# Tuning an antibody interface against a DUF192 protein

The target was a DUF192 domain-containing protein from Hyphomicrobiales, possibly a single domain of the full protein. The binder was an antibody Fv, made of heavy and light variable domains.

Target sequence: MIETVSGEARRFAMEYAITVGEREQGLMGRKLLGPDEGMIFDFGATQSAVMWMKNTILSLDMLFVNEKGEVVGVAERTQPYSEDIIPSPGPVRYVIEINGGRAQALGITPGSRVVQGLRPPS

Starting design: VH: EVQLQQSGAELVKPGASVKLSCTASGFEFEFVSMHWVKQRPEQGLEWIGRIIVAIGDTKYDPKFQGKATITADTSSNSAYLQLSSLTSEDTAVYYCSRILKYVPLDYWGQGTLVTVSA VL: DIQMTQSPSSLSASLGGKVTITCKASQDLYRLLAWYQHKPGKGPRLLIHYASTLRPGIPSRFSGSGSGRDYSFSISNLEPEDIATYYCLQYASGHTFGGGTKLEIK

Modelled complex:
Amino acid sequence: MIETVSGEARRFAMEYAITVGEREQGLMGRKLLGPDEGMIFDFGATQSAVMWMKNTILSLDMLFVNEKGEVVGVAERTQPYSEDIIPSPGPVRYVIEINGGRAQALGITPGSRVVQGLRPPS
Amino acid sequence: EVQLQQSGAELVKPGASVKLSCTASGFEFEFVSMHWVKQRPEQGLEWIGRIIVAIGDTKYDPKFQGKATITADTSSNSAYLQLSSLTSEDTAVYYCSRILKYVPLDYWGQGTLVTVSA
Amino acid sequence: DIQMTQSPSSLSASLGGKVTITCKASQDLYRLLAWYQHKPGKGPRLLIHYASTLRPGIPSRFSGSGSGRDYSFSISNLEPEDIATYYCLQYASGHTFGGGTKLEIK
Repeated sequence: MIETVSGEARRFAMEYAITVGEREQGLMGRKLLGPDEGMIFDFGATQSAVMWMKNTILSLDMLFVNEKGEVVGVAERTQPYSEDIIPSPGPVRYVIEINGGRAQALGITPGSRVVQGLRPPS
Repeated sequence: EVQLQQSGAELVKPGASVKLSCTASGFEFEFVSMHWVKQRPEQGLEWIGRIIVAIGDTKYDPKFQGKATITADTSSNSAYLQLSSLTSEDTAVYYCSRILKYVPLDYWGQGTLVTVSA
Repeated sequence: DIQMTQSPSSLSASLGGKVTITCKASQDLYRLLAWYQHKPGKGPRLLIHYASTLRPGIPSRFSGSGSGRDYSFSISNLEPEDIATYYCLQYASGHTFGGGTKLEIK
């Protein structure tokens, strides 16, 4: 669950990419992603992250999230199949990928917080 | 199991063309880009270019623009490298490889030797 | 136009020893650098990607490190099977191999 800067609650059903293999696959080849679905990449430690859209059919929004759960940057409406790198705006631990345009539609901006769900339920 | 099987060695004359094949198995061919790499005798590896299989988009290193043409055929799960106007500089081993997304060139074919000789 | 300088071009070492190979880039790679092992008659084998991430099935005696423009690759506890040529690959912008390092074991 993500809380916007204005305090609005936004809920998503998330897949988790925690292992090296899961992160390597990501959302490649995925033709459909529901409007309230996404993927959370957990790098295990705070670091500079580099994302891209190689071999990725969907347009995605990428939320860069620090260890504290704060959104520190958003890359909106990434170009499908682009091979350009998308570096994080600084050290982060998580990247959240959702459908392109959903961040703007839901008011998710830098300063938003992930209040629940950064880790999968045990 | 991921496999990239390349066509056999070629002995060709200067000025001719040759078309090399790389047949993929063990993964979804439309999810990858297919890449070609050249190695001349006693020299290092050179990236030639790639094709994004799903959309047919190609990109080449400038040294190979006009020399190499990369195509793919999803019905046969095969990528191809065509080399034109062959010279002795084209004598090399040619490898195919793939990229899924974040892992570069993770699986490789065995290589195809092309020998250009009069 | 990323240029890669790999050093040394050849290297000789003893069994059980340690070797280190370096690659320098003309610009920041954001850790998008991989290391490959190449033996004659076979396709190259990916050992490490993202500067330091070891591929499944590759022994832990192989390691990588670095950031920015400067990257290192090391093999500890050298074994006869490590005789090969090693290459770095930048994949931050296009694809450029380093010049290679031929490893011999005495």

Residues are numbered sequentially along each chain, without an antibody numbering scheme. The site on the target combined a helical stretch around E24 with loops carrying M28 and G29, the segment from V50 to T56, and Y81, E83 and I85.

All structures and binding outcomes here were computed, and none was measured. Each candidate was made from the running best, initially the starting design, and compared with it.

## The heavy-chain loops

Candidate 1 was heavy I52L + heavy Y102H. Heavy I52, in CDR-H2, had rested against target Y81. Heavy Y102, in CDR-H3, had touched target E24, M51 and W52 and hydrogen-bonded to the W52 backbone. The candidate scored far below the starting design and was dropped. It could not be placed reliably on the target, so its contacts were unknown. Histidine may have been too short to replace the tyrosine, although the leucine could also have contributed.

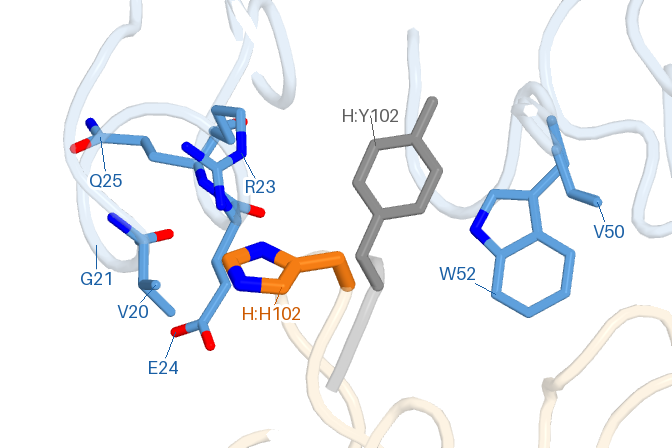
Heavy Y102H laid onto the earlier design's pose, with the old side chain in gray, the new one in orange and target residues including E24, V50 and W52 in blue. In every panel, a dashed line is a polar contact in that particular model; only those that persist from model to model count as bonds in the text.

Candidate 2 carried only heavy F31H, in CDR-H1, where the phenylalanine had lain against target G29. Predicted affinity was essentially unchanged, and the starting design stayed. Histidine touched the same glycine, suggesting that either flat ring could cover this patch of backbone.

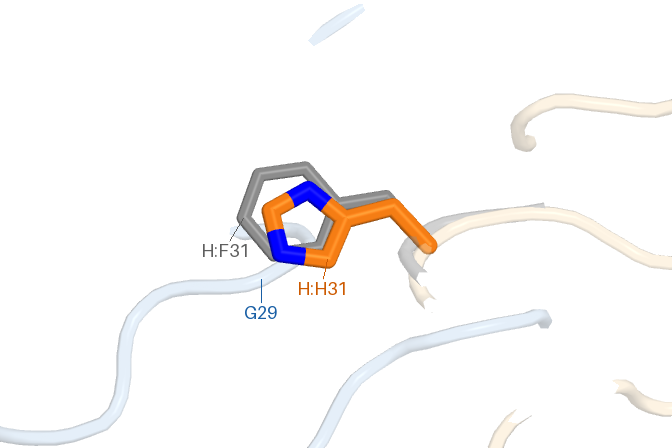
Heavy F31H beside target G29.

Candidate 3, heavy L100R + heavy K101N, changed neighbours in CDR-H3. The leucine had touched target M28 and made a backbone hydrogen bond to N55. The lysine had lain against target M28, W52 and K54, with hydrogen bonds to W52 and T56. The result was expected to be a much weaker binder and was discarded. No trustworthy model of the complex emerged, but both mutations put polar groups where hydrocarbon had met target M28, which may have been costly.

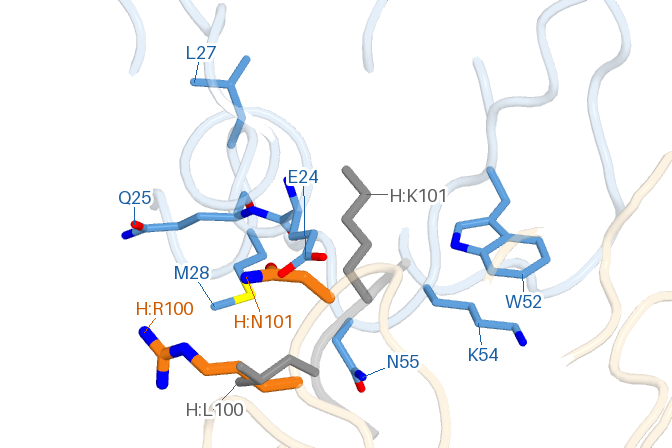
Heavy L100R + heavy K101N laid onto the earlier design's pose, near target M28, W52, K54 and N55.

In candidate 4, heavy A54G + heavy L100G removed side chains that had touched target Y81 and M28, respectively. Predicted affinity was higher, and this became the running best. Heavy G54 had no steady contact, while heavy G100 kept only the backbone hydrogen bond to target N55. The contacts did not explain the gain, though glycine may have let either loop adopt a less strained shape.

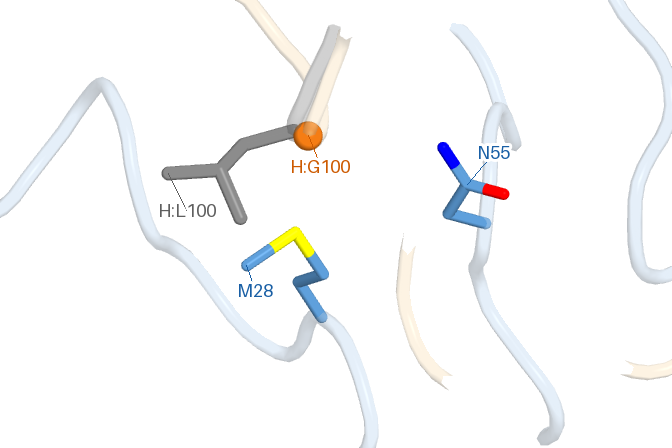
Heavy L100G with target M28 and N55.

## CDR-H3 around target K54 and N55

Candidate 5 was heavy K101N + light H95L. The lysine had spanned target M28, W52, K54 and T56, whereas the CDR-L3 histidine had only grazed target K54. The pair scored far below the running best and gave no dependable binding pose. Losing the well-connected lysine seemed the likelier cause, but the mutations were not tested separately.

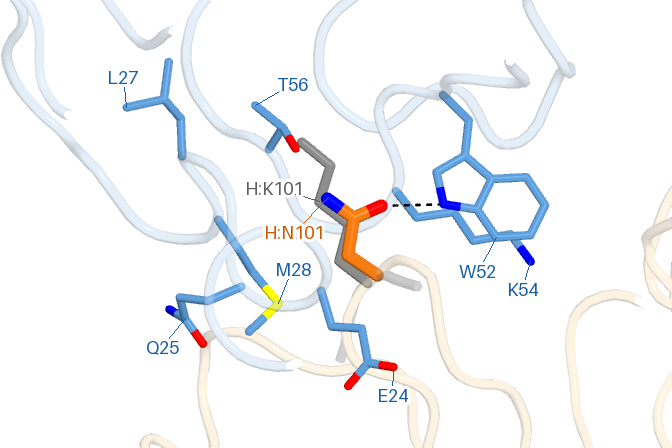
Heavy K101N among target M28, W52, K54 and T56.

Candidate 6 combined heavy I99E + heavy G100P, at positions that had engaged the target only through backbone hydrogen bonds to N55. It was expected to be a stronger binder, and both mutations were carried forward. The backbone bonds survived, heavy E99 formed a salt bridge with target K54, and heavy P100 restored contact with target M28. The glutamate plausibly helped by complementing a nearby positive charge, and proline may have stiffened the loop while adding a compact nonpolar surface. Either could have supplied the gain.

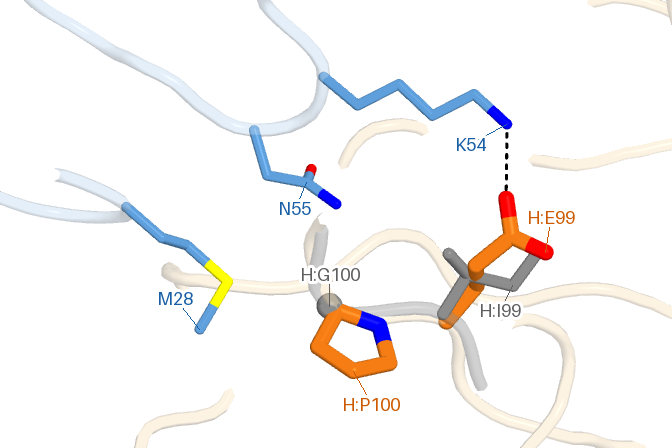
Heavy I99E + heavy G100P with target M28, K54 and N55.

## CDR-H1 and target G29

Candidate 7 tried heavy F31H in the new background, where the phenylalanine still lay against target G29. It scored above the running best and replaced it. Histidine again touched only that glycine, so the contacts offered no explanation. Because the same mutation had been neutral in candidate 2, its value apparently depended on the intervening changes in CDR-H2 and CDR-H3. A neutral mutation can be worth retesting after other positions change.

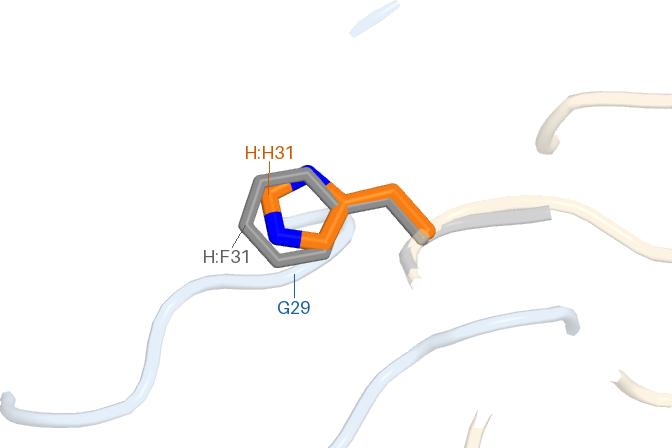
Heavy F31H next to target G29.

Candidate 8, heavy H31F + heavy P100L, restored starting residues where histidine had touched target G29 and proline had engaged target M28 and N55. Predicted affinity was lower, so neither reversal was kept. Heavy F31 reached target K31 and I57 as well as G29, and heavy L100 made the same contacts as proline. Broader contact thus did not guarantee a better prediction. Losing the histidine, the proline's rigidity or both may have outweighed it.

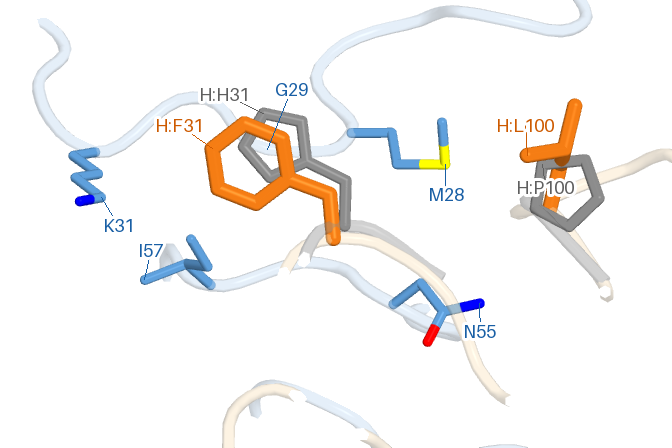
Heavy H31F + heavy P100L with target M28, G29, K31, N55 and I57.

## Both chains around target W52 and I85

Candidate 9 was heavy R50K + light Y30W. The CDR-H2 arginine had formed a salt bridge with target E83, and the CDR-L1 tyrosine had leaned on target I85. It scored about level with the running best and was not adopted. Heavy K50 preserved the salt bridge, while light W30 spread across target V50, I85 and P87. Either positive side chain seemed workable, and the larger ring brought no evident net benefit.

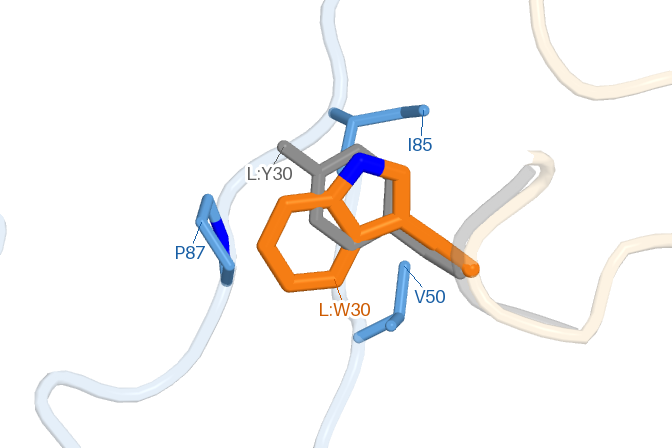
Light Y30W with target V50, I85 and P87.

Candidate 10 introduced heavy Y102W + light A92W. The tyrosine had sat against target E24, M51 and W52, bonding to the W52 backbone, while the CDR-L3 alanine had just brushed target I85. Predicted affinity was far lower. Heavy W102 kept the tyrosine's neighbours but lost its hydrogen bond, and heavy K101 also lost a bond to the target W52 backbone. Light W92 met target I85, which light Y30 no longer touched. Either bulky ring may have displaced its neighbours.

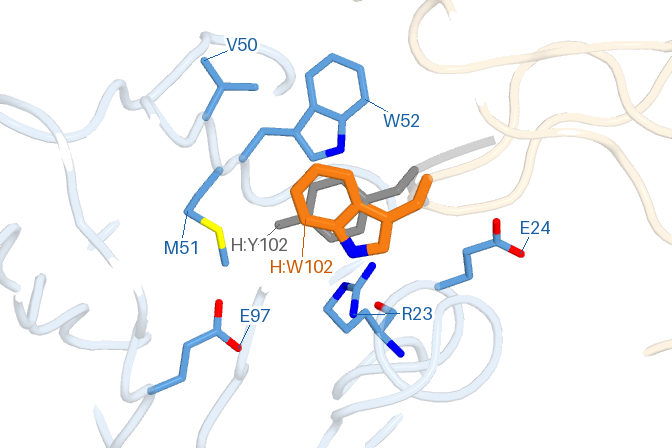
Heavy Y102W near target E24, V50, M51 and W52.

In candidate 11, heavy H31F + heavy K101N replaced the histidine on target G29 and the lysine engaging target M28, W52, K54 and T56. This was expected to be a far weaker binder. Phenylalanine still touched target G29. Asparagine hydrogen-bonded to target W52, K54 and T56 but no longer packed against W52. Every candidate containing heavy K101N had fared very poorly, suggesting that polar bonds could not replace lysine's long hydrocarbon stem, though that mutation was never tried alone.

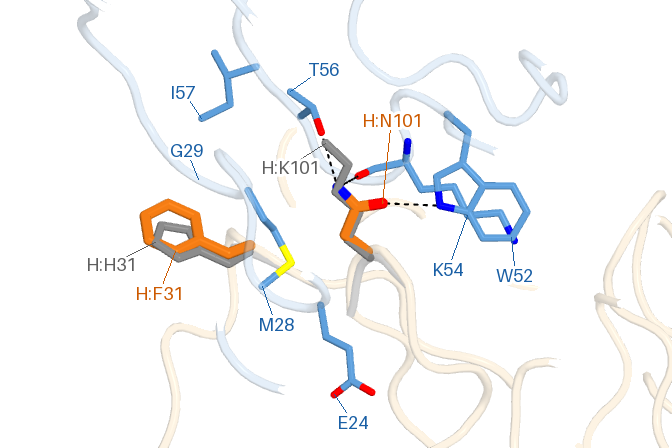
Heavy H31F + heavy K101N with target M28, G29, W52, K54 and T56.

Candidate 12, heavy I52R + heavy Y102L, altered the isoleucine on target Y81 and the tyrosine beside target E24, M51 and W52. It scored far below the running best, and its placement on the target was too uncertain to interpret. Leucine lacks tyrosine's ring and hydroxyl, and arginine brought length and charge to a packing position, so either could have been responsible.

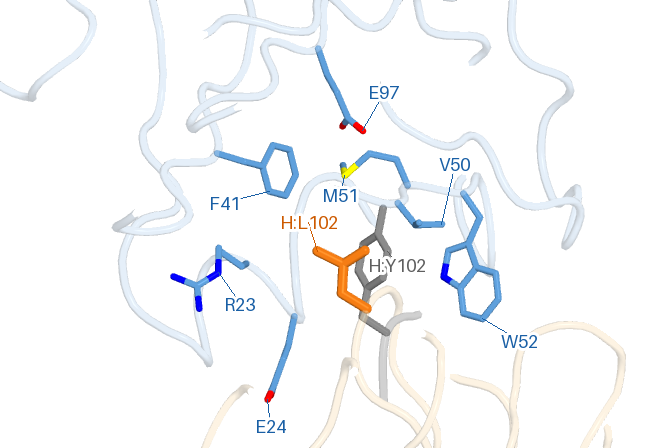
Heavy Y102L near target R23, E24, M51 and W52.

Candidate 13 paired heavy H31F + light A92R, changing the histidine against target G29 and the alanine at the edge of target I85. Predicted affinity hardly moved, and the running best stayed. Heavy F31 kept the glycine contact. Light R92 settled against target I85 as light L32 lost it, and light Y30 gained target V50 and P87. These shifts may have offset the loss of histidine, or both mutations may have mattered little here.

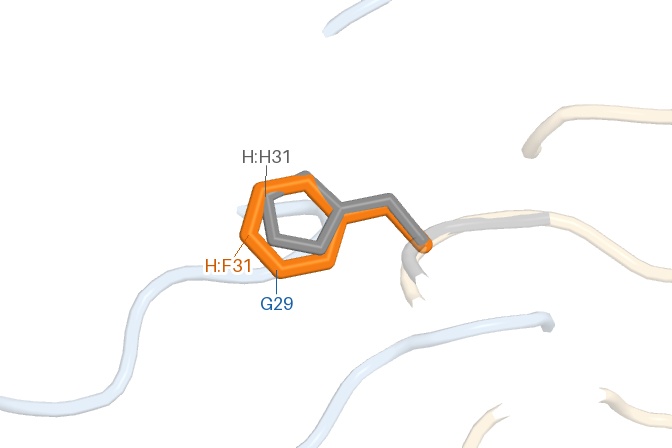
Heavy H31F beside target G29.

## The target helix at E24

Candidate 14 was heavy Y102N + light R55H. The tyrosine had linked target E24 with M51 and W52, and the CDR-L2 arginine had formed a salt bridge with target E24. The pair scored below the running best. Heavy N102 hydrogen-bonded to target W52 and the backbone of R23 and E24, but gave up packing on M51 and W52. Light H55 made no lasting contact, and heavy K101 lost a bond to the target W52 backbone, although light Y30 gained target V50. The missing ring and the missing salt bridge were both plausible causes.

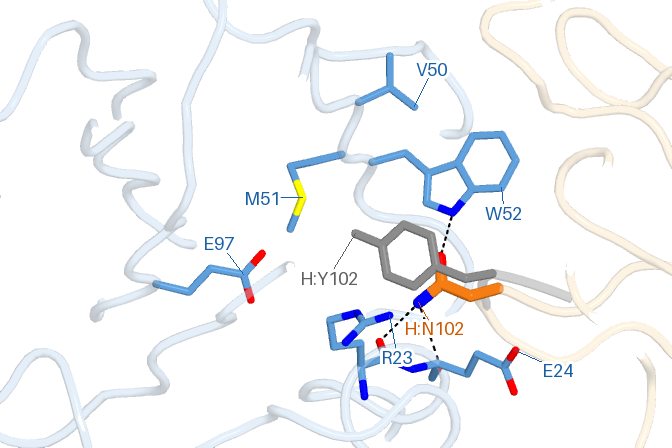
Heavy Y102N with target R23, E24, M51 and W52.

Candidate 15 carried heavy I52T + light H49R. The isoleucine had touched target Y81, and the histidine, a framework residue, had hydrogen-bonded to target E24. Predicted affinity was higher, making this the running best. The smaller, more polar heavy T52 still met target Y81, while light R49 formed a salt bridge with target E24. Arginine holds a positive charge more reliably than histidine, which offered a likely explanation, but the threonine's share could not be separated.

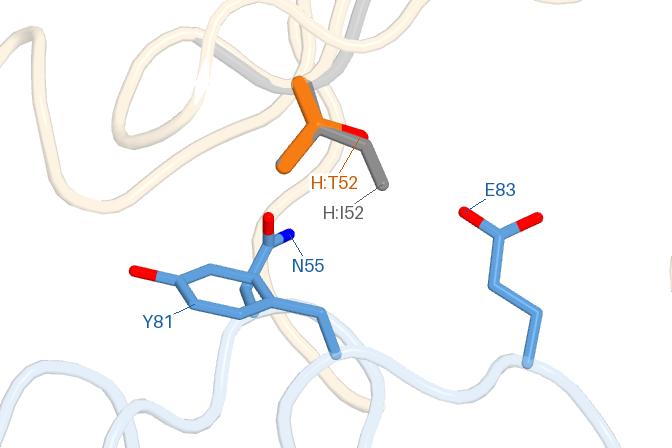
Heavy I52T with target N55, Y81 and E83.

Candidate 16, heavy T52I + heavy Y102M, replaced the threonine on target Y81 and the tyrosine on target E24, M51 and W52. It was expected to be a much weaker binder and was dropped. Isoleucine kept the contact with target Y81. Methionine touched target E24 and W52 but lost M51 and the hydrogen bond, and heavy K101 again lost a bond to the target W52 backbone. That recurring loss suggested that the tyrosine also helped position its neighbour.

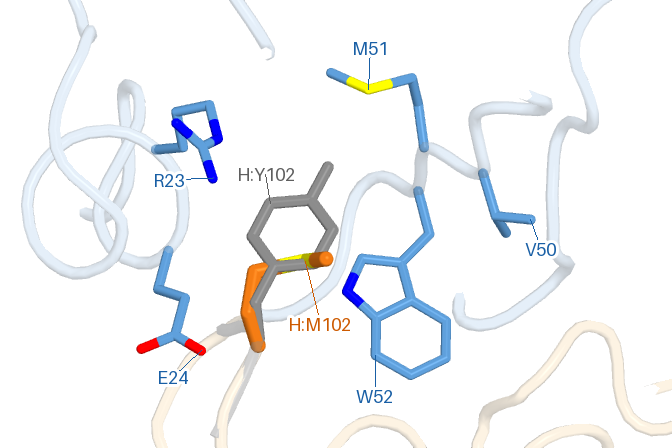
Heavy Y102M near target E24, V50, M51 and W52.

## The whole interface

The best design overall was candidate 15, which differed from the start by heavy F31H + heavy I52T + heavy A54G + heavy I99E + heavy L100P + light H49R. Its predicted affinity was far higher than the starting design's, and its interface was modelled with moderate confidence.

Final design: VH: EVQLQQSGAELVKPGASVKLSCTASGFEFEHVSMHWVKQRPEQGLEWIGRITVGIGDTKYDPKFQGKATITADTSSNSAYLQLSSLTSEDTAVYYCSREPKYVPLDYWGQGTLVTVSA VL: DIQMTQSPSSLSASLGGKVTITCKASQDLYRLLAWYQHKPGKGPRLLIRYASTLRPGIPSRFSGSGSGRDYSFSISNLEPEDIATYYCLQYASGHTFGGGTKLEIK

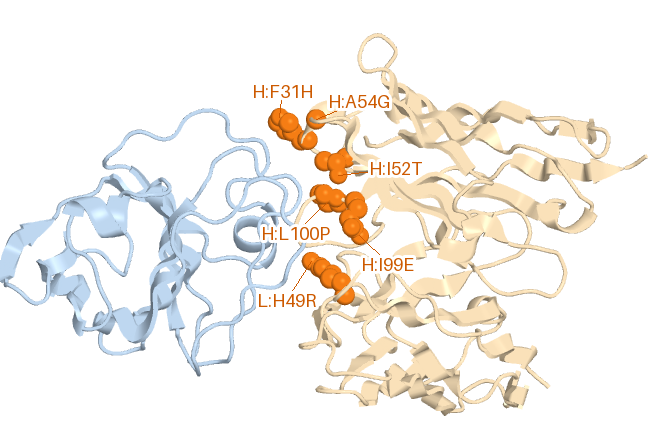
The final complex, with the target in pale blue, the binder in pale orange and side chains that differ from the start as orange spheres.

The predictions favored a CDR-H3 anchored along target W52 to T56. That meant a long-stemmed lysine at heavy 101 and a tyrosine, offering both a ring and a hydroxyl, at heavy 102. Proline suited heavy 100, against target M28, while light L32 and light Y91 added packing on target W52.

Around this core, they favored complementary charges: glutamate at heavy 99 for target K54, arginine at light 49 for target E24, and arginine or lysine at heavy 50 for target E83. Heavy T52 and heavy I55 covered target Y81, and an aromatic ring at light 30 met target I85. Histidine at heavy 31 was the only gain isolated by a single mutation, and it depended on its background.

The changes to avoid, judging from paired mutations, were shortening heavy K101 to asparagine and replacing heavy Y102, where histidine, tryptophan, leucine, asparagine and methionine all accompanied lower predicted affinity. Extra bulk near target I85 brought no clear predicted benefit.